User: The target is a bacterial amino acid-binding protein: MYDIHVMLPDNPGSLGQFGLLMGRAGVSLEGGGMFTAGGAGHAHFLVENGARAAQAAEQAGLTVVAVREVLVRRLKQEVPGQLGAICSALGDASVNIIILYSDHANQLILVTDDIDKASTVTAEWQ

The starting binder is a nanobody, numbered sequentially: EVQLVESGGGLVQAGGSLRLSCVASGITLRDNLMAWYRQPPGNERDWVATIWGDMTRYADSVKGRFTVSRDNAKNTLYLQMNSLEPEDTATYYCWDFLNDIWGQGTLVTVSS

Co-folded model of the target and the binder:
């Protein structure tokens, strides 16, 4: 599983057009979101085939910032503070979180600056 | 009916300039993802430039020489082509992503 980071214009309909672009390419968006910063939309979406998603976006002339492998973890249901605990474990290990979201199956999706270290540090949430 | 019509192609000497127009009817282009493509004789259709809202992006081969723009009042997409080279010889097409509509193209011939 991969995160695709794409720049979208800060305009009505931009995310809709991106979703249609991915759909036409046979790319399912399995989680993620978009945040506006600096007058542009930073879109992060979970995809199974990162290369296919990037190719489709680039063929339409979009800016693909990155395609990154994600770390997938599961938080204990009905236990408050689990997100805080896993993120604190990463912080204590000096691992920076680039992006964090949930997928359609309530899995925690993490993109970090050190996936190998993040994987070791978060092993108890597998 | 939704149509895109390109114009402004022609024969030009190397180093010259042309401005292509793409007039849309039946749709409003405003913030839509639009692009220019070109098909050199006997070759595949290649991406040239994209405009989407205020964002623009260019193929490396045309960067710094070509400029894509849009006039919402005229419902028209433009491609300003400067410092033309013989390798820019192609049929140029505009594309509207949302409707998946192509124009019929306009031929640009750059003589050496």
């Amino acid at each position: 599983m991969y995160d695709i980071h794409v720049m979208l214009p800060d305009n009505p309909g931009s995310l809709g057009q991106f979703g249609l672009l991915m759909g036409r390419a046979g790319v399912s968006l399995e989680g993620g979101g978009m945040f506006t910063a600096g007058g542009a939309g930073h879109a992060h979406f979970l995809v199974e085939n990162g290369a296919r998603a990037a190719q489709a976006a680039e063929q339409a002339g979009l800016t693909v910032v990155a395609v990154r492998e994600v770390l997938v973890r599961r938080l204990k249901q009905e236990v408050p503070g689990q997100l805080g605990a896993i993120c604190s474990a990463l912080g204590d290990a000096s691992v920076n979180i680039i992006i964090l979201y949930s997928d359609h199956a309530n899995q925690l999706i993490l993109v970090t600056d050190d996936i190998d270290k993040a994987s070791t540090v978060t092993a108890e949430w597998q | 009916e939704v149509q895109l019509v390109e114009s402004g192609g022609g024969l030009v000497q190397a180093g010259g300039s042309l401005r292509l127009s793409c007039v849309a009817s039946g749709i409003t282009l405003r913030d839509n993802l639009m692009a220019w493509y070109r098909q050199p004789p006997g070759n595949e259709r290649d991406w040239v430039a994209t405009i989407w809202g205020d964002m623009t992006r260019y193929a490396d081969s045309v960067k710094g020489r070509f400029t894509v723009s849009r006039d919402n009042a005229k419902n028209t997409l433009y491609l300003q082509m400067n410092s033309l080279e013989p390798e820019d010889t192609a049929t140029y097409y505009c594309w509207d992503f949302l409707n998946d509509i192509w124009g019929q193209g306009t031929l640009v011939t750059v003589s050496s």

Where does it sit?

Advisor: It covers the target's helical face from S14 to R24, a helix end and loop from E58 to T63, and the strand and loop from M7 to P12, with A40 nearby. All structures and binding effects here are predicted by computer, not measured. Each design is compared with the parent sequence, the best one so far.

User: Binder F97 in CDR3 lies against target Q17, L20, L21 and R24, its backbone hydrogen-bonded to R24. Binder G53 grazes target P9 and N11, and binder D100 grazes R24. What do G53E, F97Y and D100S do?

Advisor: The modelled interface deteriorates sharply. No reliable pose emerges, so contacts cannot explain why, and the parent sequence stays.

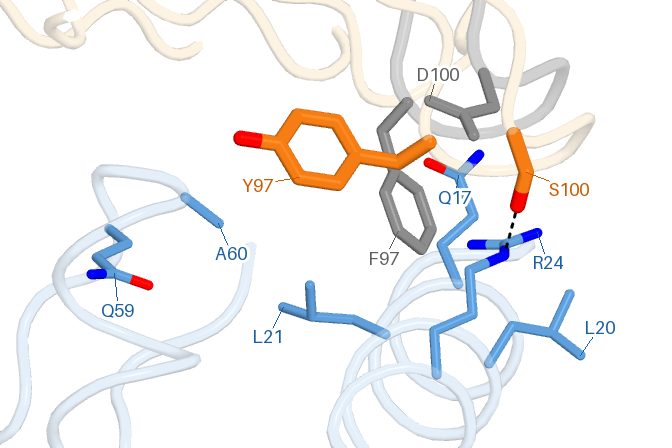
F97Y and D100S near target Q17, L21 and R24, with old side chains gray, new ones orange and target residues blue. Here and below, any dashes link polar atoms that lie close in one sampled model; the text counts only contacts that most of the models share.

User: And F97Y with D31E and R57S? Binder D31 brushes target N11 and Q17, while binder R57 rests against target G61, L62 and T63.

Advisor: This is predicted to be very damaging, with no dependable placement. Tyrosine's hydroxyl may suit the target leucines poorly, but neither design isolates it.

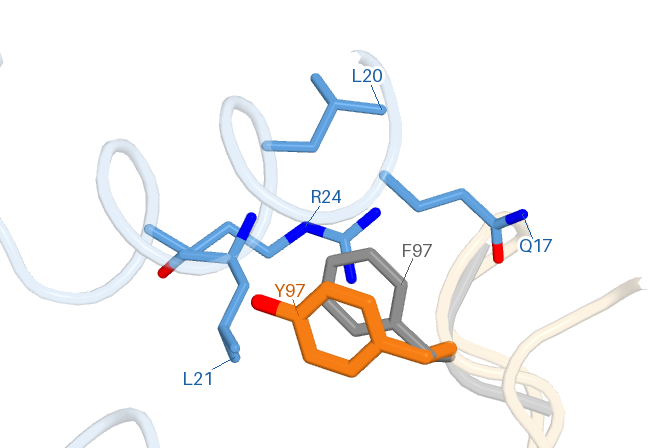
F97Y beside target Q17, L20, L21 and R24.

User: What about L33E and D54A? Binder L33 in CDR1 hydrogen-bonds to target Q17 through its backbone, and binder D54 skims target N11.

Advisor: The modelled interface deteriorates greatly, and the pose is uncertain. Glutamate retains the backbone atoms, so burying its charge is one possible cost.

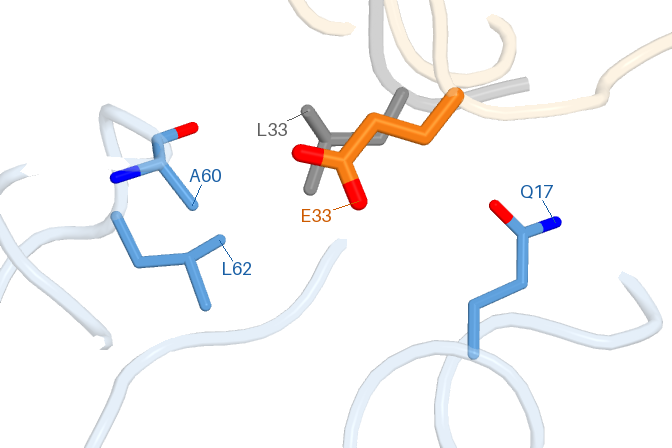
L33E near target Q17, A60 and L62.

User: Binder M55 in CDR2 covers target M7, L8 and P9. How does M55F fare with F97L, on the helical face?

Advisor: The pair is predicted to be damaging. Both residues remain hydrophobic, and without a trustworthy pose the cause is unclear.

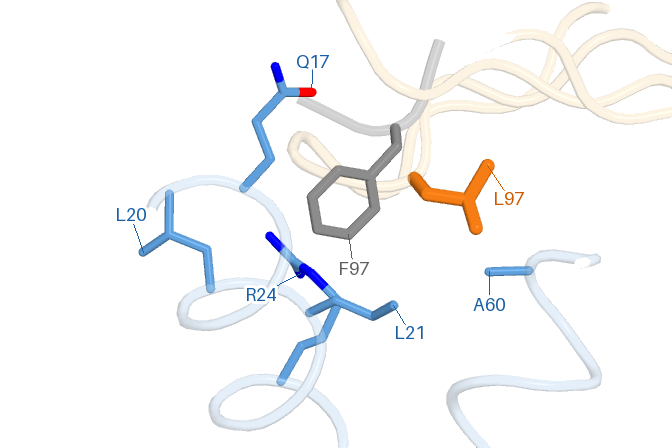
F97L beside target Q17, L20, L21 and R24.

User: Binder T50 hydrogen-bonds to the target's A60 backbone and touches G61. What if T50N joins D31T and F97W?

Advisor: A large deterioration is predicted, with no settled pose. Losing threonine's hydroxyl or fitting a bulky tryptophan against the helix could each contribute.

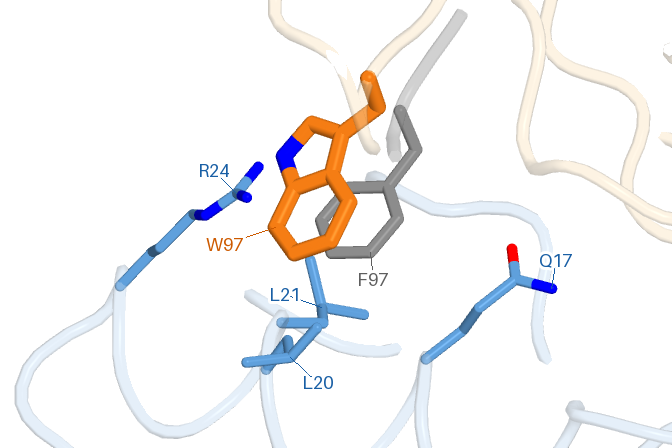
F97W beside target Q17, L20, L21 and R24.

User: And T50L at that same spot, with G53D near target P9 and N11?

Advisor: The swaps are predicted to be strongly damaging, leaving the placement unresolved. Leucine cannot make threonine's side-chain hydrogen bond, and the CDR2 turn may need glycine's flexibility.

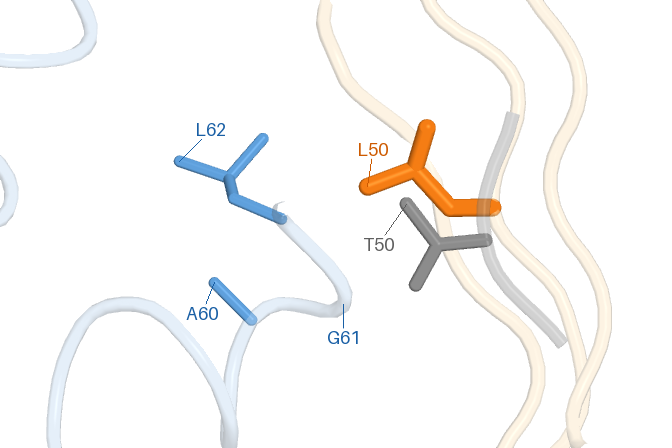
T50L near target A60, G61 and L62.

User: Binder L98 hydrogen-bonds through its backbone to target R24. What happens with L98K plus D31N, at the lightly touching CDR1 position?

Advisor: The modelled interface deteriorates. Binder K98 keeps the bond and N31 gains a backbone bond to target Q17, but binder W95 loses target A60. Lysine's positive charge beside an arginine may be unfavorable. The starting design remains the parent sequence.

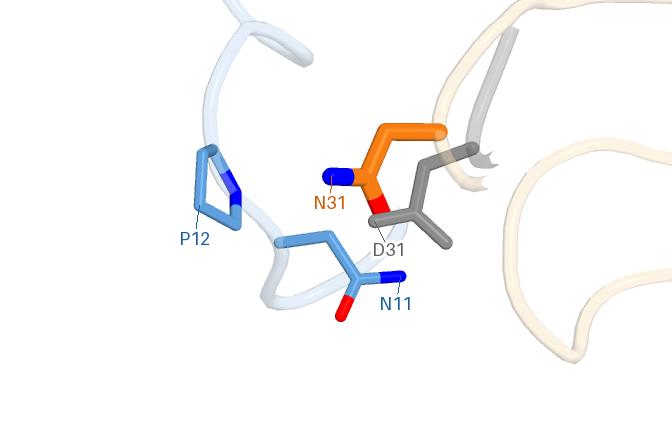
D31N near target N11 and P12.

User: Suppose M55F and F97L return with N32D. Binder N32 only just reaches target Q17.

Advisor: The modelled interface improves, and this becomes the parent sequence. Binder F55 adds target A40 to methionine's contacts. Binder L97 keeps target Q17, L21 and the backbone bond to R24, though it loses L20. Binder D100 now leans on R24, while binder W52 loses target F18.

Only N32D separates this from the earlier M55F and F97L design, so it makes the difference in this background. Its own contact remains marginal, suggesting an indirect effect, perhaps on loop shape.

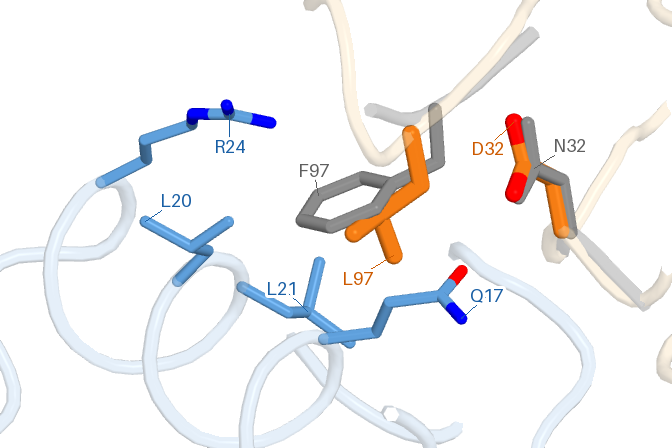
F97L and N32D near target Q17, L20, L21 and R24.

User: Binder L33 now touches target L62 as well as bonding to Q17, and binder L98 still bonds to target R24. What of L33P and L98S?

Advisor: They are predicted to be highly damaging, and no convincing pose forms. Proline lacks a backbone NH, which could disrupt hydrogen bonding at binder position 33.

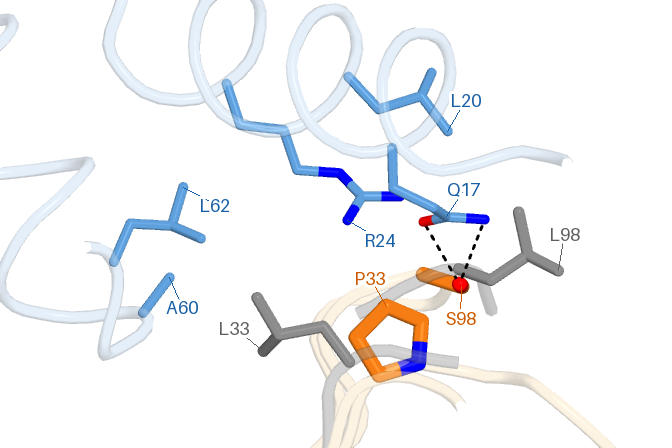
L33P and L98S near target Q17, R24 and L62.

User: How about D32E and D100W, replacing the aspartates by target Q17 and R24 respectively?

Advisor: The modelled interface deteriorates severely, with no reliable arrangement. Tryptophan removes a negative charge near the arginine, though the longer glutamate could also matter.

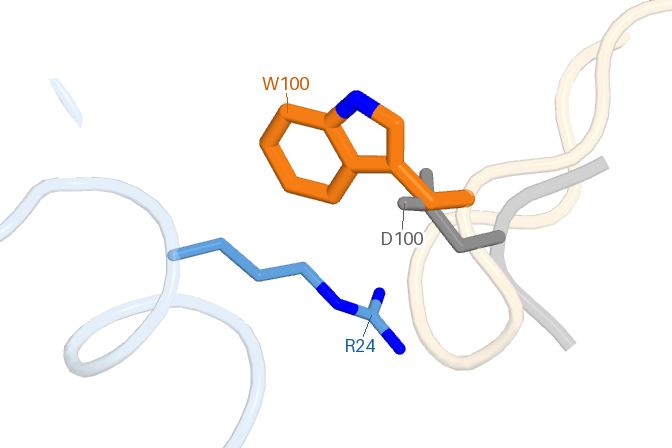
D100W beside target R24, with the variant laid onto the earlier design's pose.

User: What do F55V, L97P and L98W do? Binder F55 covers target M7 to P9 and A40, L97 touches target Q17 and L21, and both leucines bond to target R24.

Advisor: Heavy damage is predicted, and the pose is undetermined. Valine may be too short for its patch, while proline and tryptophan may distort CDR3.

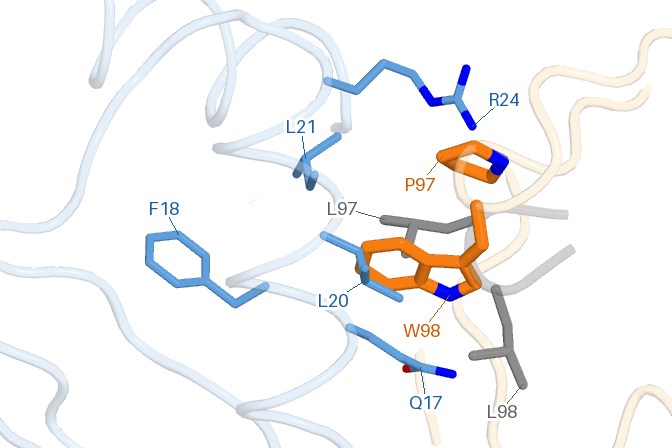
L97P and L98W near target Q17, L21 and R24.

User: And R30K with L98P? Binder R30 has no lasting target contact, and L98 has its backbone bond to target R24.

Advisor: These are predicted to be advantageous, and both enter the parent sequence. Binder P98 keeps the bond, presumably through its carbonyl, and nestles against target Q17, which also gains a hydrogen bond from binder W52. Proline may stiffen CDR3 in a suitable shape. Binder K30 makes no steady contact, but its contribution cannot be separated.

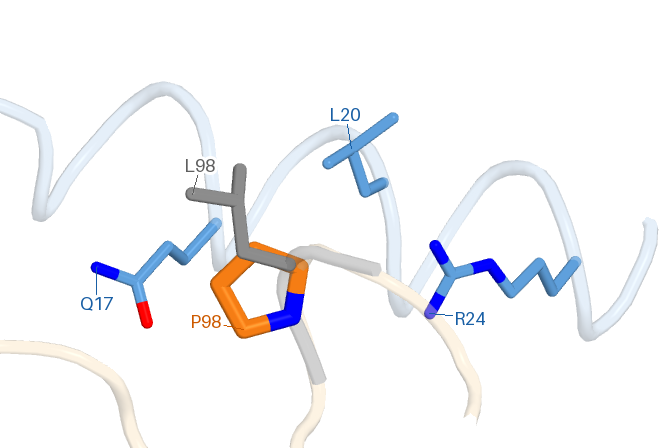
L98P near target Q17, L20 and R24.

User: Binder R57 now hydrogen-bonds to the target backbone at G61 and L62 and lies against L62 and T63. What about R57N with L29I and T56I, whose positions make no steady contact?

Advisor: The modelled interface improves, and all three swaps carry forward. Binder N57 keeps the bond to target G61 and forms one to T63. A short amide may match this loop better than a long, flexible arginine. The isoleucines make no lasting target contact but could help indirectly.

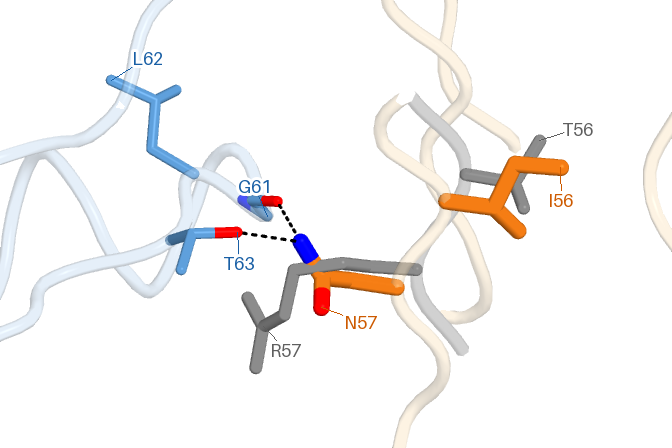
R57N and T56I near target G61, L62 and T63.

User: What happens with D32N, T50L and L97T? These binder positions graze target Q17, bond to A60, and touch Q17 and L21, respectively.

Advisor: The design is predicted to suffer badly. Binder L50 loses the bond to target A60, and T97 keeps only its backbone bond to target R24. Binder L33, F55 and W95 lose target L62, A40 and A60, respectively. These losses probably outweigh binder D100's new salt bridge with R24 and W95's new contact with L21.

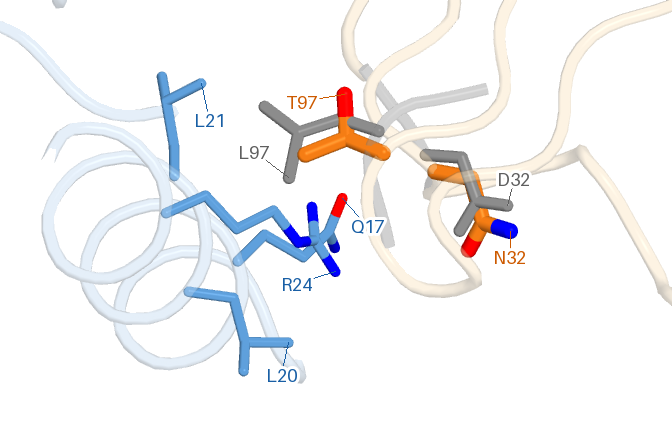
L97T and D32N near target Q17, L20, L21 and R24.

User: And L33I, L97Y and D100Y, at the binder's contacts with target Q17, L62, L21 and R24?

Advisor: The modelled interface deteriorates markedly. Both tyrosines hydrogen-bond to target R24, Y97 also bonds to the L21 backbone, and I33 adds packing against Q17. However, binder Y37 loses its bond to target Q59, W52 its bond to Q17, and W95 its contact with A60. The larger rings may shift the binder, trading established contacts for local gains.

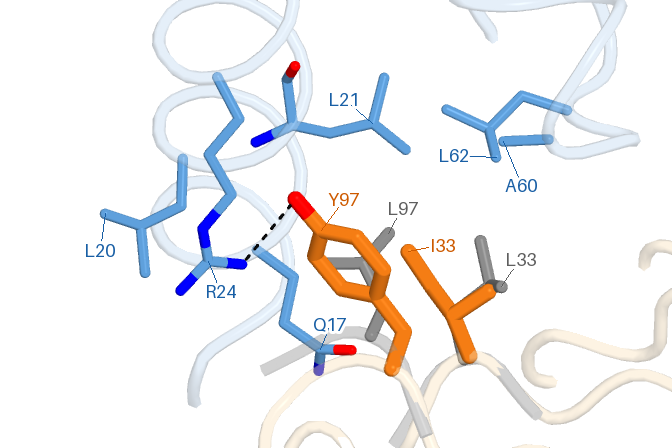
L97Y and L33I near target Q17, L21, R24 and L62.

User: What about F55G, L97P and D100T, at the target's M7 patch, L21 and R24 respectively?

Advisor: They are predicted to be very damaging, with no credible pose. Glycine leaves no side chain to cover the hydrophobic patch, one of several plausible causes.

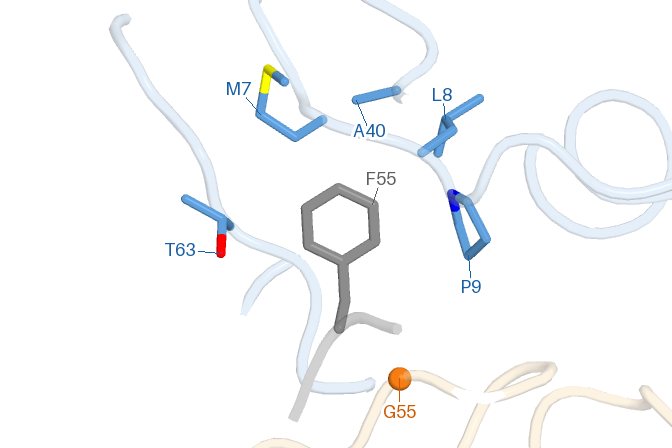
F55G near target M7, L8, P9 and A40.

User: Binder W52 spans target L8, P9, S14, Q17 and L62 and hydrogen-bonds to Q17. How does W52L fare with D32I, also beside Q17?

Advisor: The modelled interface deteriorates steeply. Binder L52 loses target L8, L62 and the hydrogen bond, and binder F55 slips off target M7 and L8. Gains such as binder I32 against target Q17 do not compensate. Leucine is probably too small to replace the indole ring.

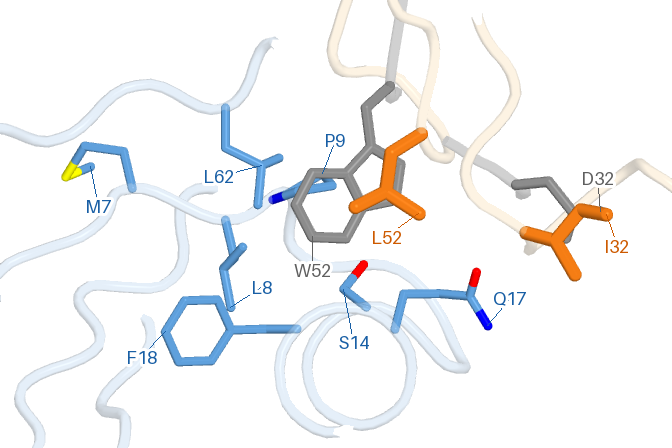
W52L and D32I near target L8, P9, Q17 and L62.

User: And W52Y with L33G and N57E, changing the binder's contacts with target Q17, L62, G61 and T63?

Advisor: Severe damage is predicted, and the placement is unclear. Smaller residues at 33 and 52 may leave a gap, and glutamate cannot donate asparagine's hydrogen bonds.

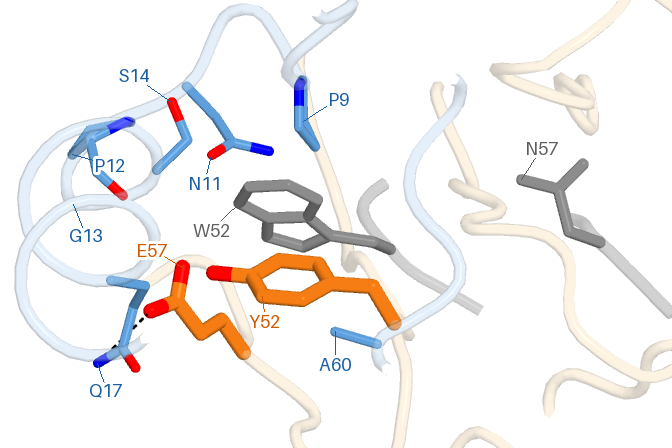
W52Y and N57E near target P9, S14, Q17 and A60.

User: Which design is best overall?

Advisor: The one carrying L29I, R30K, N32D, M55F, T56I, R57N, F97L and L98P. Its interface is confidently modelled and predicted to be far better than the start: EVQLVESGGGLVQAGGSLRLSCVASGITIKDDLMAWYRQPPGNERDWVATIWGDFINYADSVKGRFTVSRDNAKNTLYLQMNSLEPEDTATYYCWDLPNDIWGQGTLVTVSS

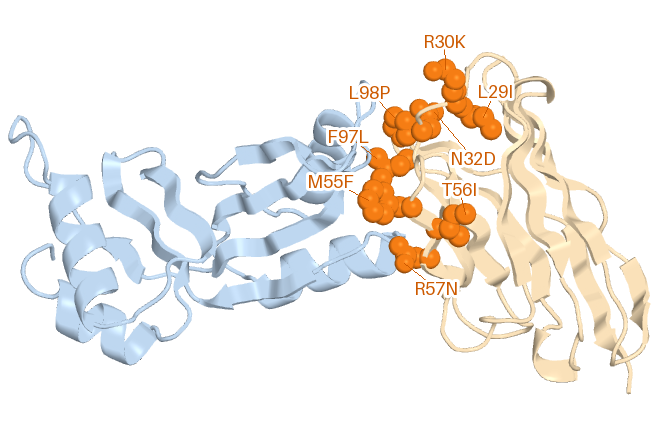
The final complex, with target pale blue, binder pale orange and changed side chains as orange spheres.

User: What does this target want from a binder?

Advisor: The predictions favor a large aromatic, binder W52, between target L8, P9, Q17 and L62, with F55 covering the M7 patch and L33 touching L62. Along target Q59 to T63, they favor hydrogen-bonding side chains at binder Y37, T50 and N57, supported by packing from W47 and W95. Against the target's Q17 to R24 helix, they favor compact, nonpolar L97 and P98, with backbone bonds to R24 and acidic D100 nearby. Binder D32 is favored despite its slight contact.

They disfavor designs that shrink binder 52 or 55, remove the hydroxyl at 50, replace L33 or G53, or put tyrosine, tryptophan, threonine or proline at 97. Those swaps all come in combinations, so each warning is an inference.